Scientist: How does a binder cover exposed nonpolar side chains while also satisfying nearby acidic groups and loop backbone? That is the problem at this site on an F-box associated domain-containing protein from Caenorhabditis nigoni.

The target is: MYIRIEIQLEQMKTILESWVAGRNREMEIGFFRIDKLTDQDHKALFSGIKTQDTQLTGVEITSFLVSTIDLHKMRFPSSTITVDIVRKSDGMRATVIEGDKRNMFVMVWSESNLRMIGQEID

The starting minibinder, 87 residues long, is: HLSKAQLQAIFNRYESMSAKLIPEFKAKAERLGSITDAEERAFKAMLQAFVDANRIIRKKGATTAAQAKVLERNYNAIKNFERILAQ

Predicted complex (target, then binder):
């Protein structure tokens, strides 16, 4: 399921916590715009959520972003901070990507999303 | 045929070249305020070539002649994008 909404930091934190707890299991791709994001807000977003350094390369992240959003001439996808989170119920992994200009992306490591970046195993 | 170590070295070179070119393209696009259709096509071709190469390196088994040709094509797509950025 593809979700695209404007939200506040507390709503984004709730979404991530809910996903880690095994809720929102239908979400595979999230695109969120977040107002009023400070450096302290970035740290607070993941407070209480176990994160790991992402296992995705920069080229894989770029391939995902270009594949999942419409590319406009004036909009070039990029990322500044990436972390991986793990859903407690089944061990599913997701990558949380903070883009420039207050964009936040979530890529759940579903088979279809991994195929998009060439990580499919035959 | 190629060993897994040789395949990994080729893949690492392709990934490194792609990772270098992405920020260069972003900087050019931001400076000029737009991208051309040729730049967009070449960029997407480079990314698709990376996806294909990533799939090859993750497969089990020996490298086939067809897989070696895909890796060669991926290199050409990356070099083509580099040439277009230099224009």
């Amino acid at each position: 399921m593809y979700i695209r909404i404007e939200i506040q930091l507390e709503q984004m934190k709730t979404i991530l916590e809910s996903w880690v707890a095994g809720r929102n299991r239908e979400m595979e791709i999230g695109f969120f715009r977040i107002d009023k994001l400070t450096d302290q807000d970035h740290k607070a977003l993941f407070s209480g959520i176990k994160t790991q350094d992402t296992q995705l390369t920069g080229v894989e992240i770029t391939s995902f972003l270009v594949s999942t959003i419409d590319l406009h001439k004036m909009r070039f996808p990029s990322s500044t901070i990436t972390v991986d989170i793990v859903r407690k119920s089944d061990g599913m992994r997701a990558t949380v990507i903070e883009g420039d200009k207050r964009n936040m992306f979530v890529m759940v490591w579903s088979e279809s999303n991994l195929r998009m970046i060439g990580q499919e195993i035959d | 045929h190629l060993s897994k170590a040789q395949l990994q070295a080729i893949f690492n070179r392709y990934e490194s070249m792609s990772a270098k070119l992405i920020p260069e393209f972003k900087a050019k696009a931001e400076r000029l305020g737009s991208i051309t259709d040729a730049e967009e096509r070449a960029f997407k071709a480079m990314l698709q070539a990376f996806v294909d190469a990533n799939r090859i390196i993750r497969k089990k088994g020996a490298t086939t002649a067809a897989q070696a040709k895909v890796l060669e094509r991926n290199y050409n797509a990356i070099k083509n994008f580099e040439r277009i950025l230099a224009q």

Colleague: All the structures and outcomes here come from a prediction model, so real binding may differ. Each mutant is compared with the reference, the best design up to that point.

Scientist: What does R58->Y do, in binder helix 2?

Colleague: Predicted affinity decreases sharply. R58 forms a salt bridge with target E60 and rests against target Q119. The mutant has no reliable placement, plausibly because tyrosine cannot supply the positive charge.

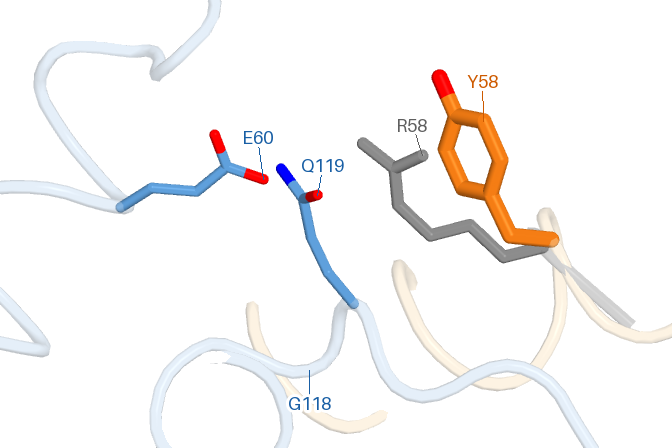
R58->Y is overlaid on the reference pose, with the old side chain gray, the new one orange and target E60, G118 and Q119 blue. Only one of the repeated predictions is pictured each time, with dashes for its possible hydrogen bonds; a bond that most other predictions lack is treated as absent in the text.

Scientist: And E15->R, in helix 1?

Colleague: The modelled interaction gets much weaker. E15 touches and hydrogen-bonds to target T57, and with arginine no clear complex emerges. That threonine may need an acceptor, which arginine's side chain lacks.

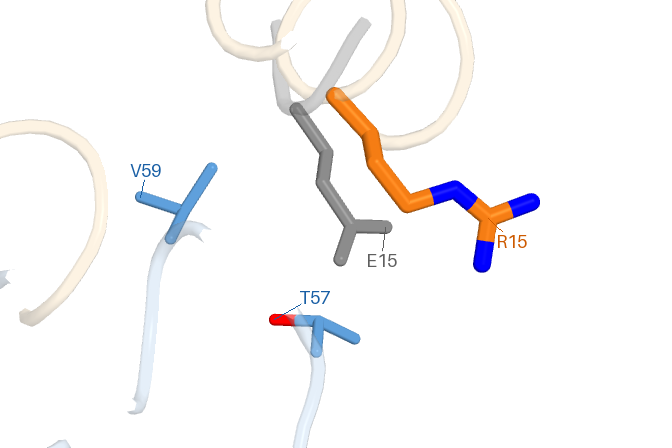
E15->R is overlaid on the reference pose near target T57 and V59.

Scientist: What about F43->W, in helix 2?

Colleague: It is expected to be a far weaker binder. F43 lies against target F76, whereas the mutant's position is uncertain. The larger indole may not fit there.

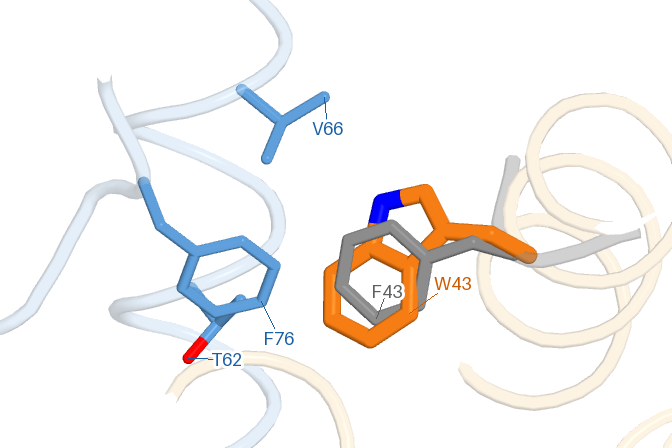
F43->W is overlaid on the reference pose beside target T62, V66 and F76.

Scientist: How does K26->L fare, in helix 1?

Colleague: Predicted affinity decreases greatly. K26 leans on target F76 and hydrogen-bonds to target S78. Leucine cannot make that bond, but without a dependable pose the cause stays open.

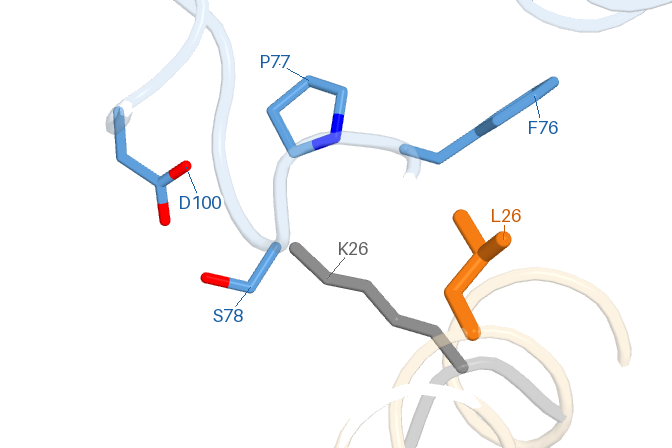
K26->L is shown with target F76, P77, S78 and D100.

Scientist: And S34->L, in the loop after helix 1?

Colleague: The modelled interaction gets far weaker, with no settled arrangement. S34 has no lasting contact with the target, so contacts don't explain this.

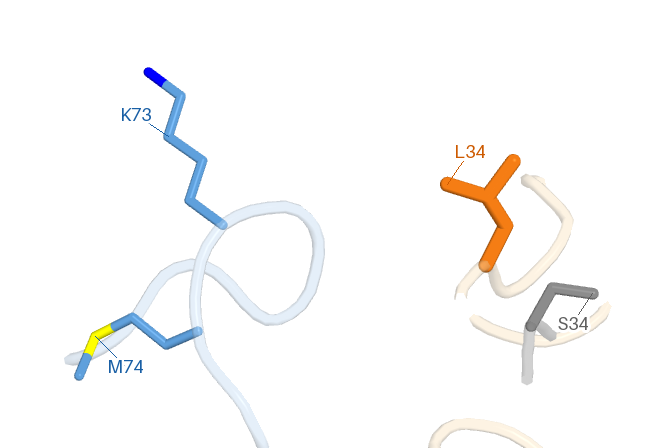
S34->L appears with target K73 and M74.

Scientist: Suppose A19->L in helix 1 comes with N54->Y in helix 2?

Colleague: That mutant is expected to be a much weaker binder, and it cannot be placed reliably. A19 only grazes target V59. N54 hydrogen-bonds to target E60 and the backbone of target I117 and G118. Disrupting that network could matter, but the two mutations' effects can't be separated.

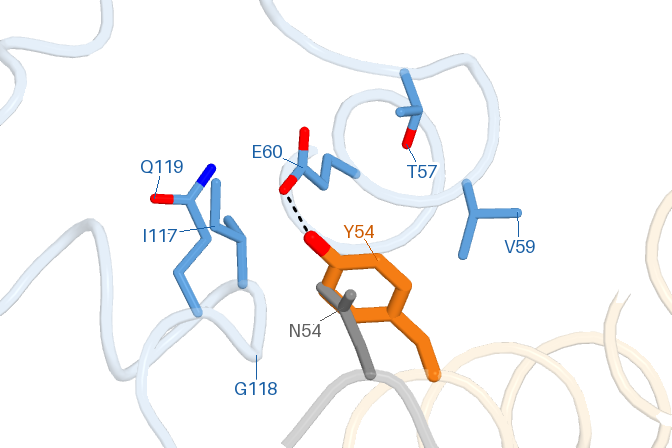
N54->Y is shown among target T57, V59, E60, I117, G118 and Q119.

Scientist: What happens with S18->N, in helix 1?

Colleague: There is a large decrease in predicted affinity. S18 sits against target V59, and asparagine leaves the docking uncertain. A bigger polar group may suit that nonpolar neighbour poorly.

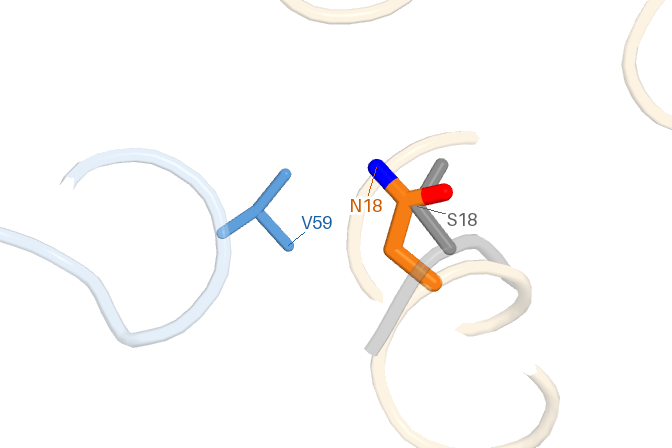
S18->N is overlaid on the reference pose beside target V59.

Scientist: And R55->K, in helix 2?

Colleague: The modelled interaction gets much weaker. R55 makes a salt bridge with target E120, a hydrogen bond to the backbone of target R115 and a backbone-to-backbone bond with target G118. Lysine gives no trustworthy pose, so positive charge alone seems insufficient.

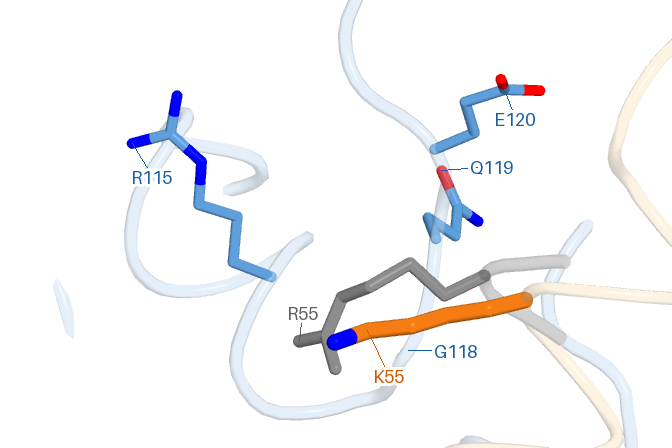
R55->K appears with target R115, G118, Q119 and E120.

Scientist: What of L47->F, in the same helix?

Colleague: Predicted affinity decreases steeply. L47 nestles against T62 and V66 on a target helix. The mutant finds no clear seat, perhaps because a rigid ring fits that surface poorly.

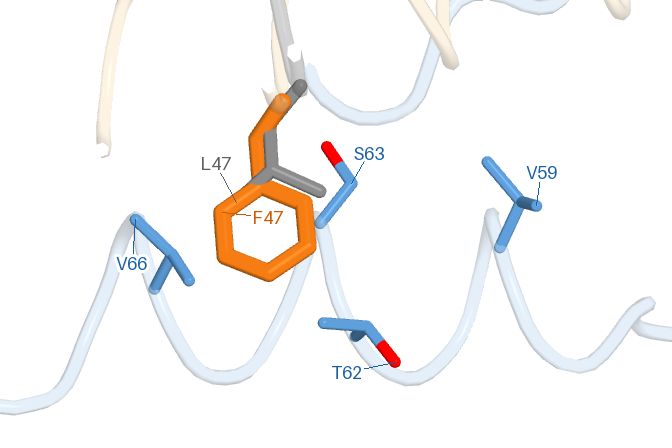
L47->F is shown with target V59, T62, S63 and V66.

Scientist: How about A19->Y with I35->Y, in the loop?

Colleague: The pair is expected to make a far weaker binder, with an unresolved pose. A19 hardly reaches target V59 and I35 has no stable contact. Added bulk may be the trouble, though neither mutation can be singled out.

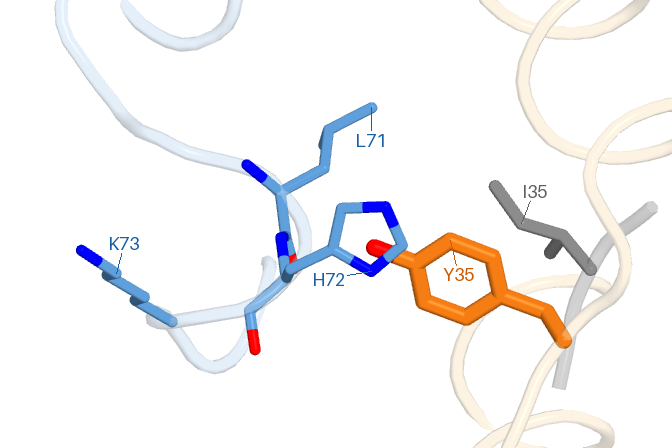
I35->Y appears with target L71, H72 and K73.

Scientist: What does R55->D do?

Colleague: The modelled interaction gets far weaker, and no convincing complex forms. Aspartate replaces the salt-bridge partner of target E120 with a like charge, which probably repels it.

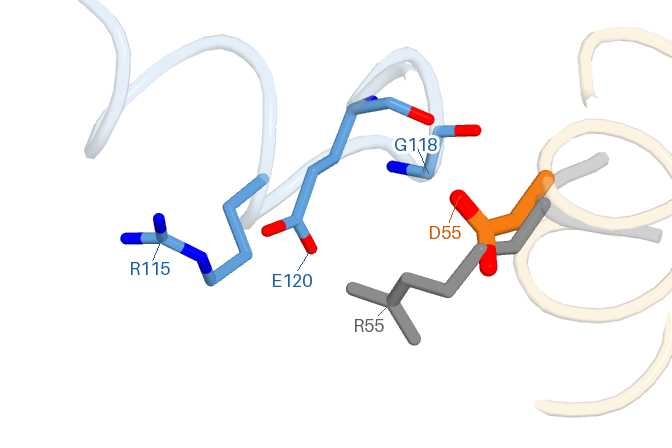
R55->D is overlaid on the reference pose near target R115, G118 and E120.

Scientist: And N54->R?

Colleague: Predicted affinity decreases greatly, leaving the binder's position in doubt. Arginine could in principle pair with target E60, but it is probably too long to reproduce asparagine's bonds to the target backbone.

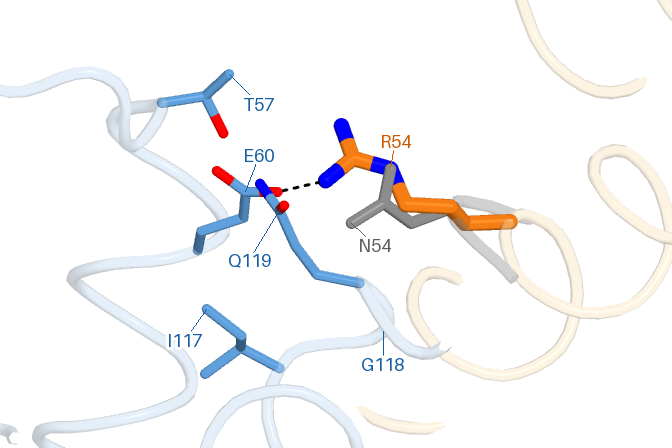
N54->R is shown among target T57, E60, I117, G118 and Q119.

Scientist: What about R55->S?

Colleague: It is expected to be a much stronger binder, and it becomes the reference. Serine gives up the salt bridge to target E120 and the bond to target R115, but keeps the backbone bond with target G118 and now fits against that glycine. Given the lysine and aspartate results, I infer that a small, uncharged side chain sits best against this loop.

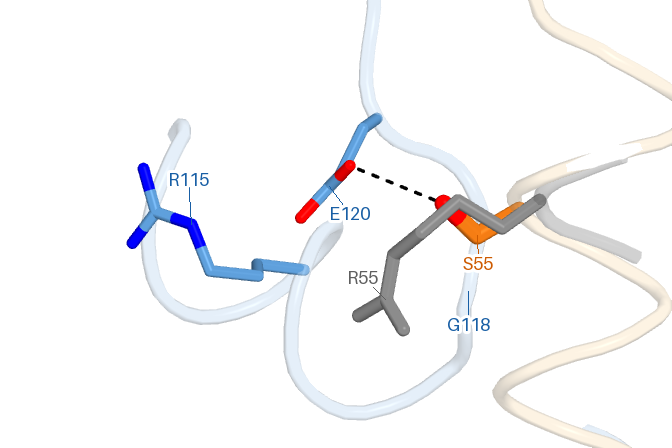
R55->S appears with target R115, G118 and E120.

Scientist: With S55 carried forward, what does K26->F do?

Colleague: The modelled interaction gets much weaker. In this reference, K26 contacts only target F76. Phenylalanine reaches both target T62 and F76, but binder F25 loses its own contact with F76. The new ring may compete with its neighbour, though that need not explain the decrease.

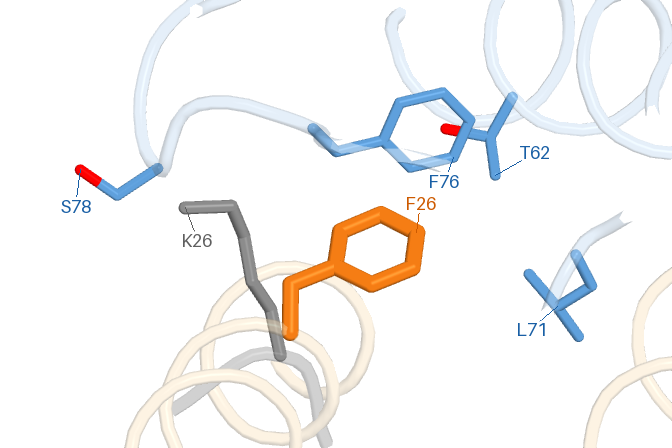
K26->F is shown with target T62, L71, F76 and S78.

Scientist: And E40->N with L47->Q, both in helix 2?

Colleague: Predicted affinity decreases sharply, with no dependable placement. Here E40 touches and hydrogen-bonds to target H72, while L47 covers target T62 and V66. Shortening the first or making the second polar could each be costly.

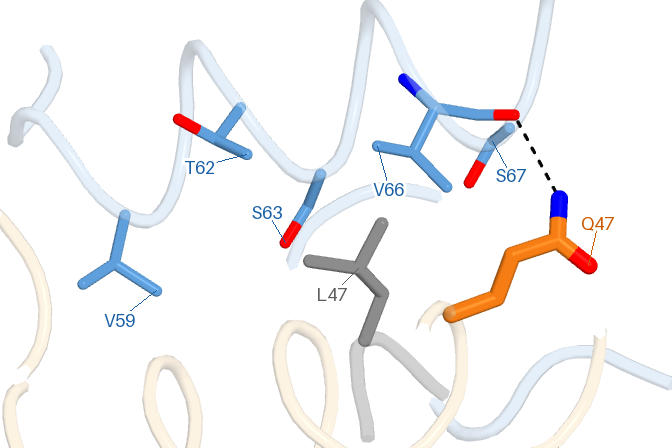
L47->Q appears with target V59, T62, S63, V66 and S67.

Scientist: What about K26->F together with N74->Y, in helix 3?

Colleague: Predicted affinity increases, and both mutations join S55 in the reference. F26 now only brushes target T62 and F76, and binder F25 again loses its contact with F76. Since K26->F alone is unfavorable, N74->Y makes the difference in this background. Yet neither N74 nor Y74 keeps a contact with the target, so the interface doesn't show why.

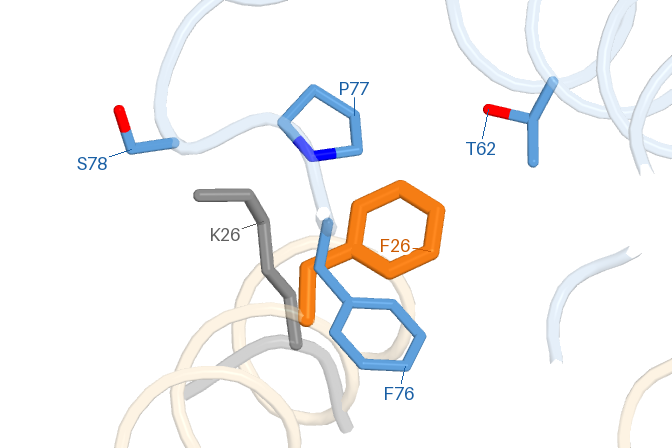
K26->F is shown with target T62, F76, P77 and S78.

Scientist: From there, how does A19->F with R58->Y fare?

Colleague: The modelled interaction gets far weaker, and the binder docks differently. Where A19 skims target V59, F19 meets target I15, N24 and M27. Y58 lies against target R23, and the salt bridge with target E60 is gone. New contacts elsewhere apparently don't compensate for the original arrangement.

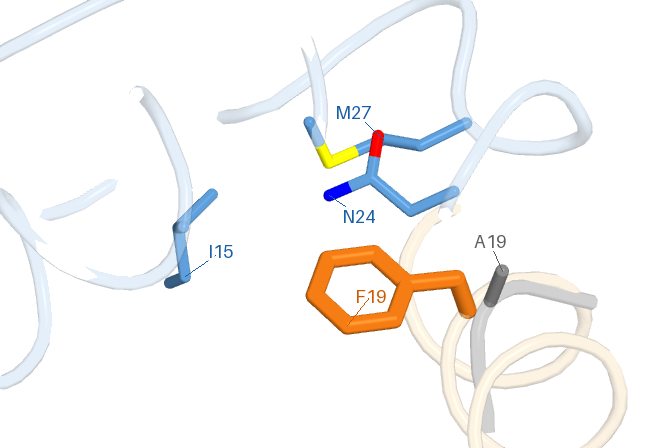
A19->F is shown near target I15, N24 and M27, with the old binder overlaid on the new pose.

Scientist: And E30->Q in helix 1 with F43->R?

Colleague: That is expected to be a much weaker binder, with no well-defined pose. E30 scarcely meets target F76, while F43 now rests on target T62 and L71. A charge in that largely nonpolar patch is a plausible cause, although the pair doesn't isolate it.

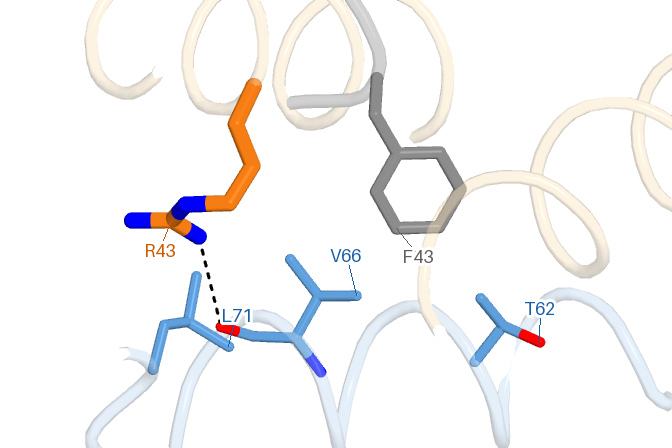
F43->R appears with target T62, V66 and L71.

Scientist: What does N54->W do?

Colleague: Predicted affinity decreases greatly, and the placement is unreliable. In the reference, N54 bonds to target E60 and the backbone of target I117, and touches target G118. Like tyrosine and arginine, tryptophan is probably too large to take over that role.

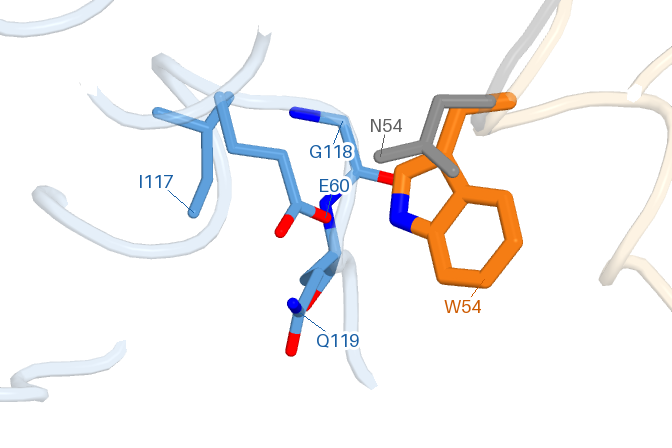
N54->W is overlaid on the reference pose near target E60, I117, G118 and Q119.

Scientist: Which design comes out best overall?

Colleague: The one carrying K26->F, R55->S and N74->Y, which is expected to be a far stronger binder than the start. Its sequence is: HLSKAQLQAIFNRYESMSAKLIPEFFAKAERLGSITDAEERAFKAMLQAFVDANSIIRKKGATTAAQAKVLERYYNAIKNFERILAQ

Its interface is predicted with confidence. There, binder S55 also hydrogen-bonds to target E120, binder A29 meets target F76, and binder I35 lies against target L71 and H72.

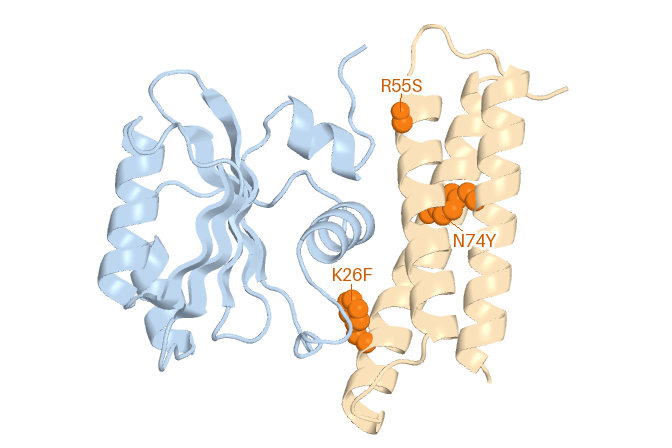
The whole final complex shows the target in pale blue and the binder in pale orange, with side chains that differ from the start as orange spheres.

Scientist: So what does this target want from a binder?

Colleague: The predictions favor a closely fitted nonpolar centre. Binder I22, F43, L47 and F50 cover target V59, T62, V66 and L71, while binder V51 meets target M116 and I117. Around that, they favor specific polar partners: binder E15 for target T57, binder E40 for target H72, and the compact amide of N54 and positive charge of R58 for target E60. Serine is favored at binder positions 18 and 55, even at the cost of a salt bridge at 55.

They disfavor larger side chains at binder positions 18, 43, 47 and 54, charge reversal at 15, lysine or aspartate at 55, and tyrosine at 58. Bulk at 19 and polarity at 43 or 47 look risky, but appear only in paired mutations. Binder F26 is favored only alongside Y74, so a mutation is best judged in the background that carries it.